The target is mitochondrial single-stranded DNA-binding protein.

Target sequence: MFRRPVVQVLRQFVRHESEVASSLVLERSLNRVQLLGRVGQDPVMRQVEGKNPDTIFSLATNEMWRSGENETYQMGDVSQKTTWHRISVFRPGLRDVAYQYVKKGSRIYVEGKVDYGEYTDKNNVRRQATTIIADNIIFLSDQIKEKP

Starting binder: GEPEDYIVFFNVRDPNGARRYVVKYADDDDPPVVYRAENFEDLLDFLSQLAANSDDEFGDVIRRAIEVLLENQ

Predicted starting complex, target first:
């Protein structure tokens, strides 16, 4: 009874993984973002020639923190930081729902992934355009126009 | 192809002012389904059943949504 050398078995595993990567099946990773906040302005539907359309809006999240120097002082020493997140919705069904129902002031939960895009501005300078590509939305504010 | 699966949740008011919960969801080739829950318990029962009948990834999305709903009713 003949056994294969360990080196041959290891070469098979390495080649198999390389072939899977070459066939566009990549190693698993995780890119997930969860945000809960308020919408800053009514959504815009964006259609750029040669690209899939998306619904775009801004979402504000607030954080409260106390100055490290005066943590034990008055409540008036609490700082607030507001962060604005750019949200894009590309999935056709969800895109249309977002366009129809997201409104300025809506309290929503968004789940999706972060995308770090780049563009060149009018002055030929590279800029980052970070967006959250939404895959799930929960409307926590009461909806005035209910159309399922 | 592109994933067509999505789920979205609404808090709505019926004509009598009572709060209702609506879920709208779709998978692949099927038309979107709308479920109107009678109350929050009914909503959670529906979502739990939907998550159990979905693949792992979509089921996880629904389970995370349940957590958010529970924290923000």
């Amino acid at each position: 009874m003949f056994r294969r050398p360990v080196v041959q078995v290891l070469r098979q595993f390495v080649r198999h993984e390389s072939e899977v990567a070459s066939s566009l099946v990549l190693e698993r990773s995780l890119n997930r973002v969860q945000l809960l906040g308020r919408v800053g302005q009514d959504p815009v539907m964006r259609q750029v020639e040669g690209k899939n359309p998306d619904t775009i809006f801004s979402l504000a999240t607030n954080e409260m923190w106390r100055s490290g120097e005066n943590e034990t002082y008055q409540m008036g020493d609490v700082s607030q930081k507001t962060t604005w997140h750019r949200i894009s919705v590309f999935r056709p069904g969800l895109r249309d729902v977002a366009y129809q129902y997201v409104k300025k002031g809506s309290r929503i939960y968004v789940e999706g992934k972060v995308d770090y895009g780049e563009y060149t501005d009018k002055n030929n300078v590279r800029r980052q355009a970070t967006t959250i590509i939404a895959d799930n939305i929960i409307f926590l504010s009461d909806q005035i126009k209910e159309k399922p | 192809g592109e994933p067509e699966d999505y789920i979205v949740f609404f808090n709505v008011r019926d004509p009598n002012g009572a709060r209702r919960y609506v879920v709208k969801y779709a998978d692949d080739d099927d038309p979107p389904v709308v479920y109107r829950a009678e109350n929050f318990e009914d909503l959670l029962d529906f979502l739990s059943q939907l998550a159990a009948n979905s693949d792992d990834e979509f089921g996880d999305v629904i389970r995370r949504a349940i957590e958010v709903l529970l924290e923000n009713q």

All structures here are predictions, and every verdict on binding is computed from them rather than measured.

## Variant 1: position 13

R13->W is predicted to diminish binding sharply. In the starting design, R13 on the binder's first strand lies against target D142 and forms a salt bridge with it. Tryptophan cannot supply that positive charge, a plausible cause, although the variant cannot be placed reliably enough to inspect its contacts.

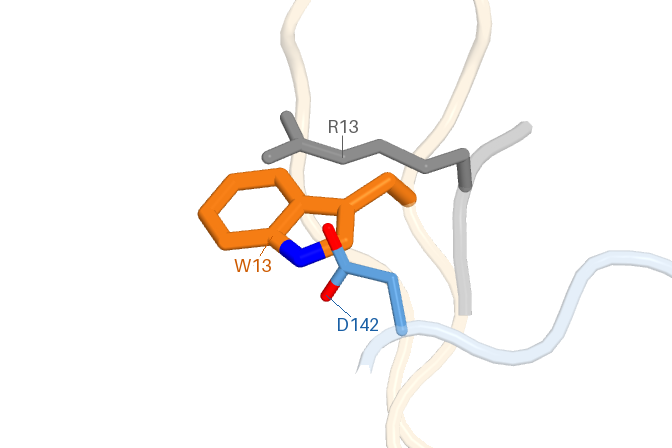
R13->W beside target D142, overlaid on the earlier pose, with the old side chain gray, the new one orange and target residues blue. In every panel, a dashed line is a polar contact in that particular model; the discussion ignores those that don't recur across predictions.

## Variant 2: positions 11 and 22

N11->S/V22->A also underperforms badly in silico. Binder N11 hydrogen-bonds to the backbone of target F139, L140 and Q143, while V22 on strand 2 only grazes target E146 and P148. Both side chains shrink, but with the new binding mode uncertain, neither can be singled out.

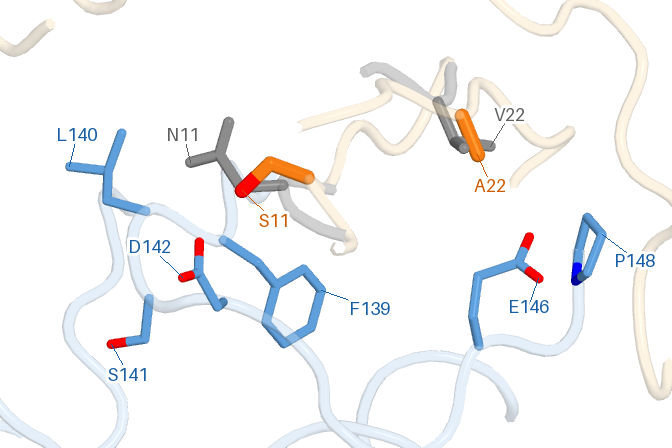
N11->S/V22->A overlaid on the earlier pose, with target F139 to D142, E146 and P148.

## Variant 3: positions 7, 9 and 61

With I7->P/F9->I/V61->A, the modelled interaction gets weaker. Binder F9 pairs its backbone with target I137 and F139, I7 sits at the fringe of that pairing, and V61 on helix 2 touches target N136. Proline at 7 may disturb the strand, but no dependable pose emerges to check this. The starting design remains the best so far.

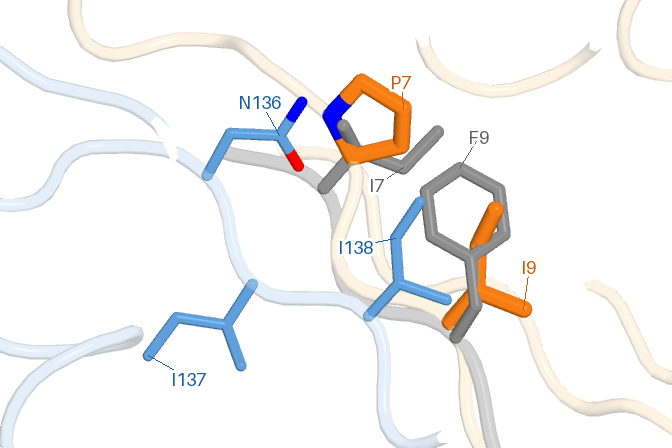
F9->I and I7->P near target N136, I137 and I138.

## Variant 4: positions 4, 6 and 8

E4->A/Y6->W/V8->A is predicted to boost binding greatly, and becomes the best design so far. On strand 1, W6 keeps the tyrosine's contacts with target G93 and L94 and extends to R91 and D135. A8 largely withdraws from the hydrophobic patch V8 occupied, at target L94, V97, I137 and F139. Position 4 makes no lasting contact either way.

Binder I7 also gains a backbone hydrogen bond with target D135, and binder D5 a salt bridge with R91. A larger ring beside a smaller neighbor may seat the strand better, though the mutations are not separated here.

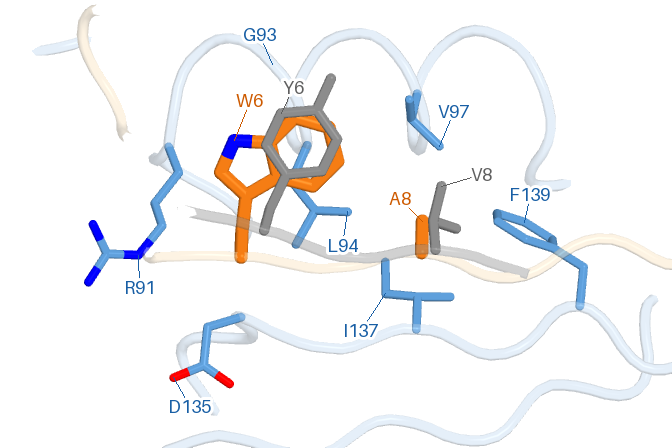
Y6->W and V8->A among target R91, G93, L94, V97, D135, I137 and F139.

## Variant 5: positions 19 and 69

The modelled interaction gets much weaker with R19->L/L69->Y. On strand 2, leucine gives up R19's salt bridge to target D142 and finds no replacement. On helix 2, the bulkier Y69 contacts target L140 instead of I138. The lost charge, the shifted packing or both could be responsible.

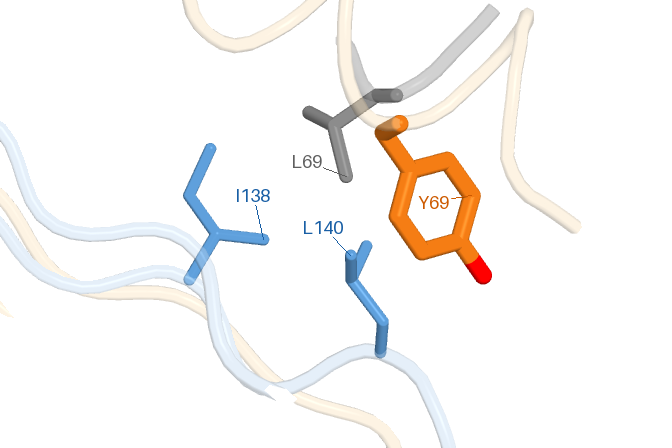
L69->Y with target I138 and L140.

## Variant 6: position 13

R13->Y falls far short of the best design so far in silico. Tyrosine still touches target D142 and hydrogen-bonds to it, but the salt bridge and a backbone bond to target Q143 disappear. Binder D5 loses its hold on target R91 too. Together with the tryptophan result, this suggests that a neutral ring is a poor substitute for charge here.

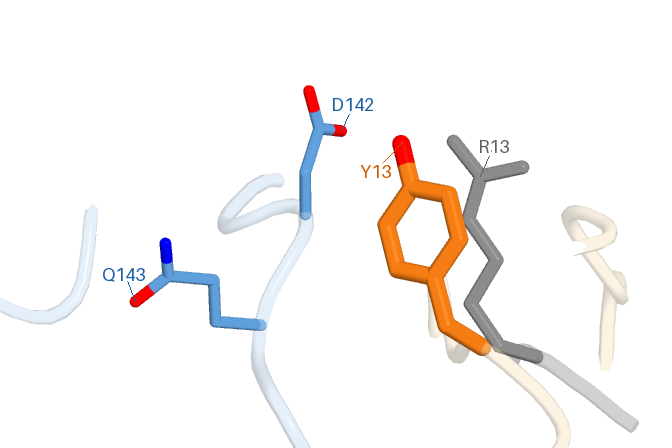
R13->Y beside target D142 and Q143.

## Variant 7: position 11

N11->P outperforms the best design so far in silico and takes its place. Asparagine's hydrogen bonds to the backbone of target L140 and Q143 give way to a proline ring nestled against F139, S141 and D142. Binder A65 now meets target I138, although D5 lets go of target R91. Proline may suit this spot because it restrains the binder's backbone just where the target strand turns into a loop.

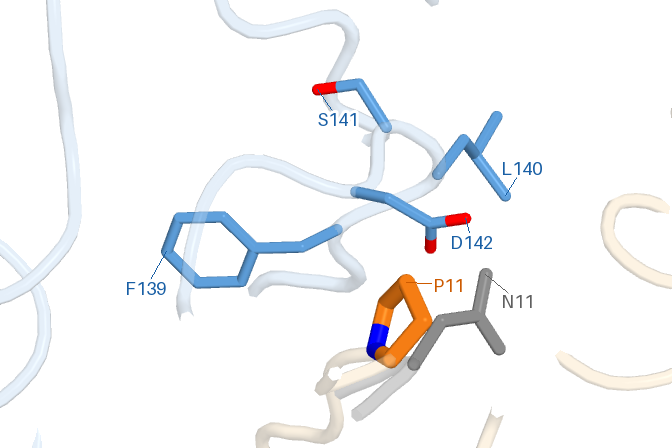
N11->P against target F139, L140, S141 and D142.

## Variant 8: positions 15, 28 and 64

P15->L/D28->E/R64->H is predicted to diminish binding substantially. Loop position 15 stays clear of the target. In another loop, D28's salt bridge to target R91 fades to a glancing contact with the longer glutamate. On helix 2, H64 trades a salt bridge with target E111 for a hydrogen bond to Q34. How the cost divides among these mutations is unresolved.

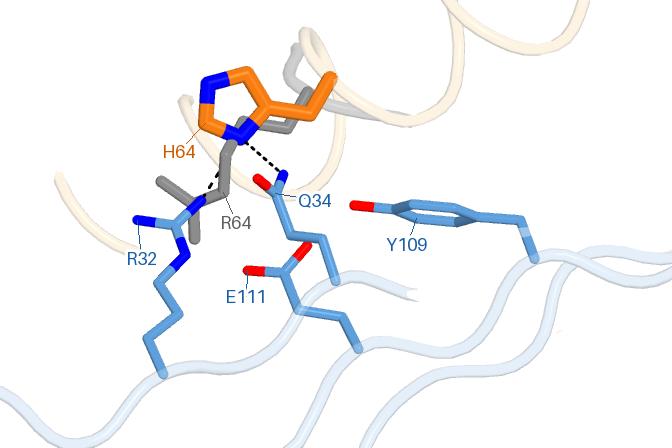
R64->H near target R32, Q34, Y109 and E111.

## Variant 9: positions 13 and 24

R13->V/K24->E makes the modelled interaction far weaker. V13 touches target D142 but cannot pair with its charge. Position 24 on strand 2 only brushes target V97, whichever charge it carries. The result fits the earlier losses at 13, although E24 may contribute.

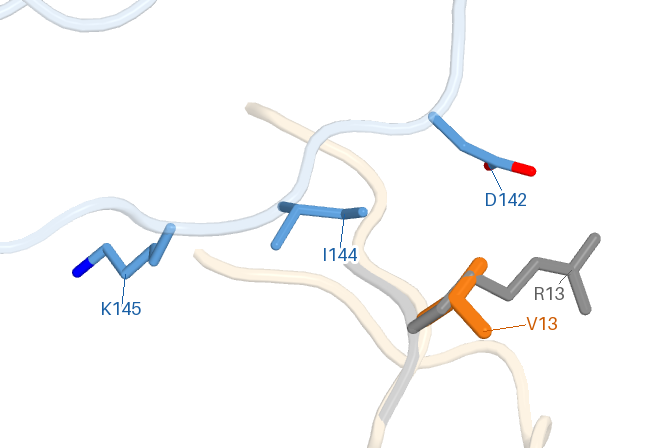
R13->V with target D142, I144 and K145.

## Variant 10: position 9

F9->K underperforms by a wide margin in silico. F9 covers target I138 while its backbone pairs with I137 and F139. K9 keeps none of this, and the binder adopts a different pose. Burying a charge against I138 is probably too costly to preserve the strand pairing.

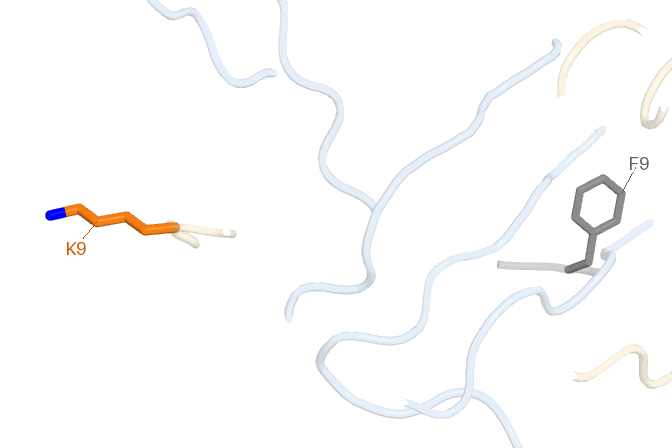
F9->K, with the old binder overlaid on the new pose and no target residue close enough to draw.

## Variant 11: positions 9 and 12

F9->I/V12->Y is predicted to boost binding, making it the new best design so far. I9 preserves the backbone pairing and the contact with target I138, so this site evidently accepts a nonaromatic hydrophobe. Y12 lies against target K147 and P148, where valine touched E146, and binder F10 gains contacts with target V97 and P148. Better coverage of the target's tail is a plausible explanation, but neither mutation is tested alone.

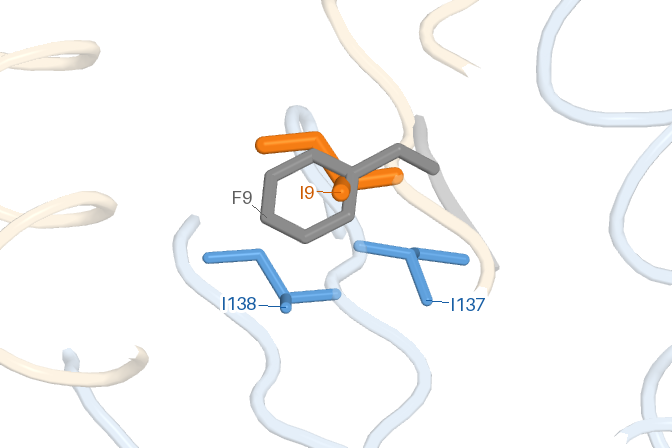
F9->I beside target I137 and I138.

## Variant 12: positions 6 and 69

With W6->F/L69->H, predicted binding drops steeply. F6 retains target G93, L94 and V97 but no longer reaches R91, and binder D28 loses its salt bridge to that arginine. H69 still touches target I138, now offering a polar ring to a hydrophobic side chain. Either mutation could hurt.

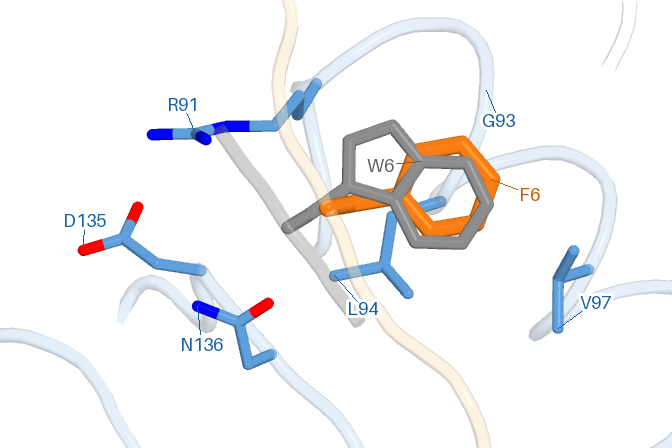
W6->F among target R91, G93, L94, V97, D135 and N136.

## Variant 13: position 65

A65->W underperforms in silico. Alanine on helix 2 touches only target I138, whereas tryptophan also reaches Y109 and N136 and hydrogen-bonds to E111. However, binder I7 and V61 lose their packing against target N136, and R64 against R32. The large ring seems to make its contacts at its neighbors' expense.

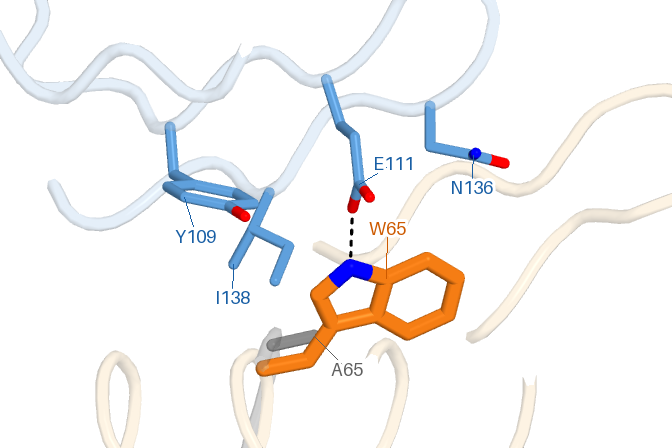
A65->W with target Y109, E111, N136 and I138, the old binder overlaid on the new pose.

## Variant 14: position 6

Reverting W6->Y makes the modelled interaction weaker. Tyrosine keeps target G93 and L94 but misses R91 and V97, and binder D28 no longer rests against R91. This single mutation shows that tryptophan itself helps the prediction, probably because its broader ring spans the whole patch.

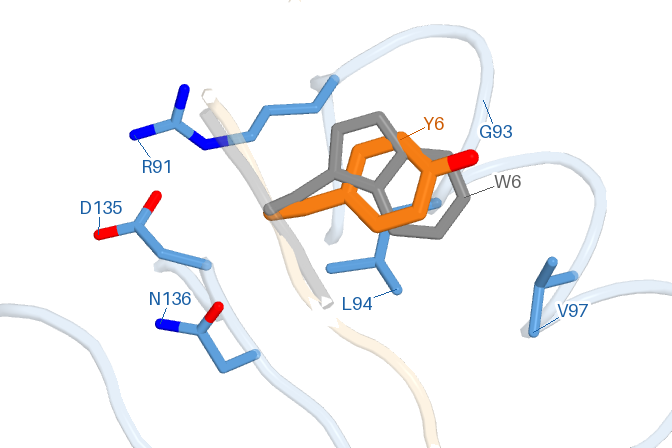
W6->Y with target R91, G93, L94, V97, D135 and N136.

## Variant 15: position 19

R19->K leaves predicted binding about the same and is not carried forward. Lysine maintains the salt bridge to target D142 while dropping arginine's hydrogen bond to the backbone of L140. Positive charge appears to be enough here.

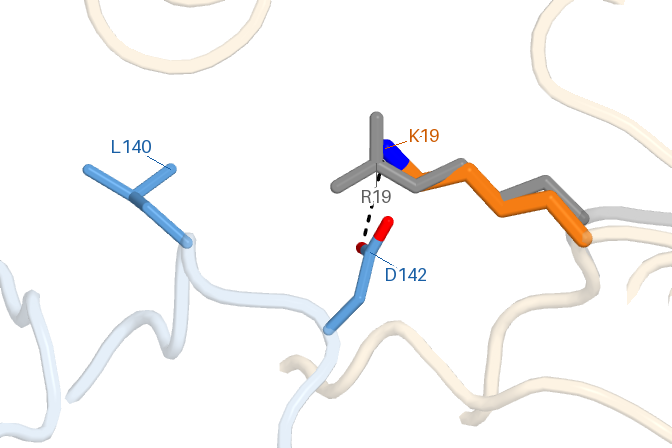
R19->K beside target L140 and D142.

## Variant 16: positions 11, 36 and 64

P11->A/R36->E/R64->D performs on a par with the best design so far in silico, and does not replace it. A11 keeps a backbone bond with target Q143 but loses contact with F139. On strand 3, E36 turns a like-charge encounter with target K147 into a salt bridge. D64 does likewise with target R32 and hydrogen-bonds to Q34, giving up the bridge to E111. Gains and losses may cancel, and arginine looks dispensable at both sites.

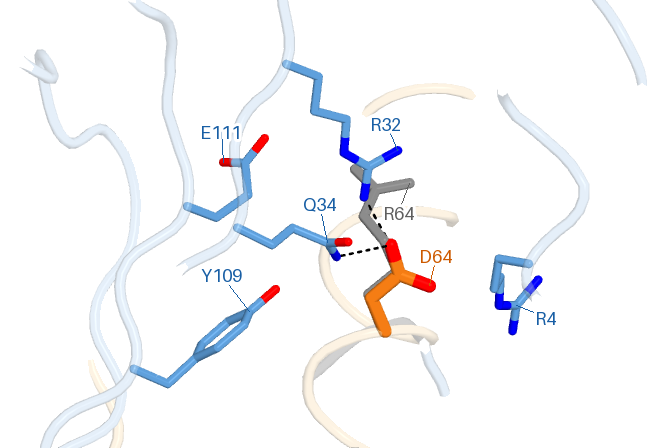
R64->D among target R4, R32, Q34, Y109 and E111.

## Variant 17: positions 8, 10 and 12

A8->H/F10->R/Y12->F is predicted to diminish binding heavily. H8 reaches target V97 and F139 and hydrogen-bonds to the backbone of I137. R10 hydrogen-bonds to target Y101 and still touches F139, but loses V97 and P148, while F12 drops tyrosine's contacts with the tail. Polar groups may sit poorly on this hydrophobic patch, though the change at 12 could matter too.

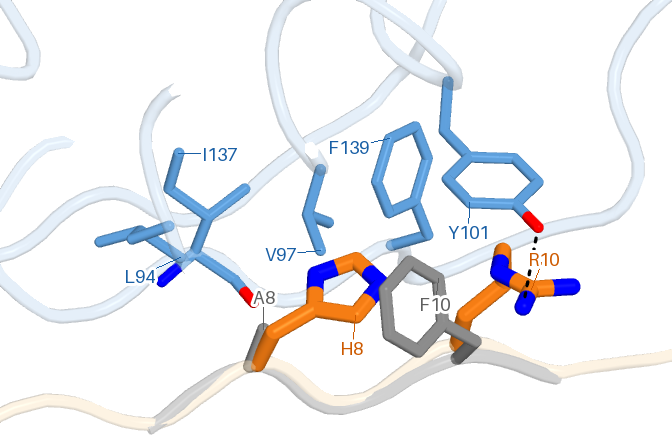
F10->R and A8->H with target L94, V97, Y101, I137 and F139, the old binder overlaid on the new pose.

## Variant 18: positions 10 and 11

The modelled interaction is essentially unchanged by F10->V/P11->L, so neither mutation is kept. V10 holds target F139 and P148 but falls short of V97 and Y101. L11 pairs its backbone with target F139 and touches L140, which may offset the smaller side chain next door.

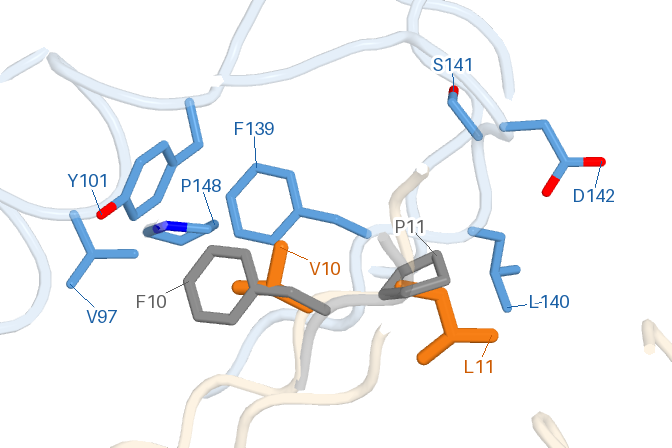
F10->V/P11->L near target V97, Y101, F139 to D142 and P148.

## The resulting design

The best design overall is variant 11, carrying E4->A/Y6->W/V8->A/F9->I/N11->P/V12->Y. Its interface is predicted with confidence, and it far outperforms the start in silico.

Final binder: GEPADWIAIFPYRDPNGARRYVVKYADDDDPPVVYRAENFEDLLDFLSQLAANSDDEFGDVIRRAIEVLLENQ

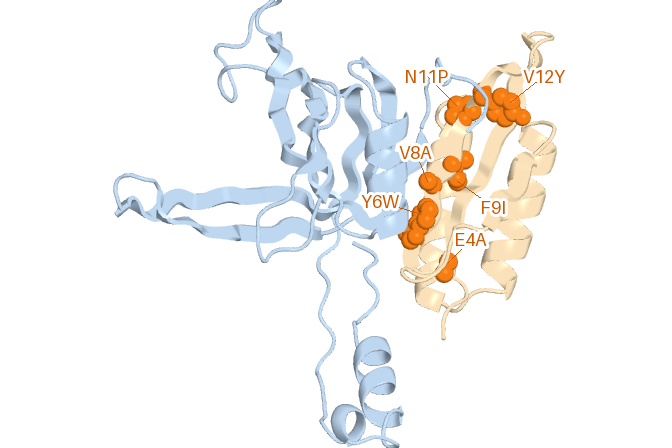
The final complex, with the target pale blue, the binder pale orange and side chains that differ from the start as orange spheres.

The predictions favor a binder whose first strand pairs with the target's backbone from N136 to F139, with nonpolar side chains alongside. Position 6 prefers tryptophan, spanning target R91 to V97. Position 9 takes isoleucine or phenylalanine over target I138, and position 10 a hydrophobe against F139. Proline improves on asparagine at 11, although alanine and leucine pass in combinations. Alanine at 8 and tyrosine at 12 belong to favored combinations without being proven individually.

Among the charges, the predictions favor arginine at 13 and arginine or lysine at 19, both facing target D142. Keeping D28 opposite target R91 and L69 against I138 looks prudent, while 36 and 64 tolerate a joint charge reversal. The clearest things to avoid are a neutral residue at 13, a charge at 9, a smaller ring at 6 and bulk at 65.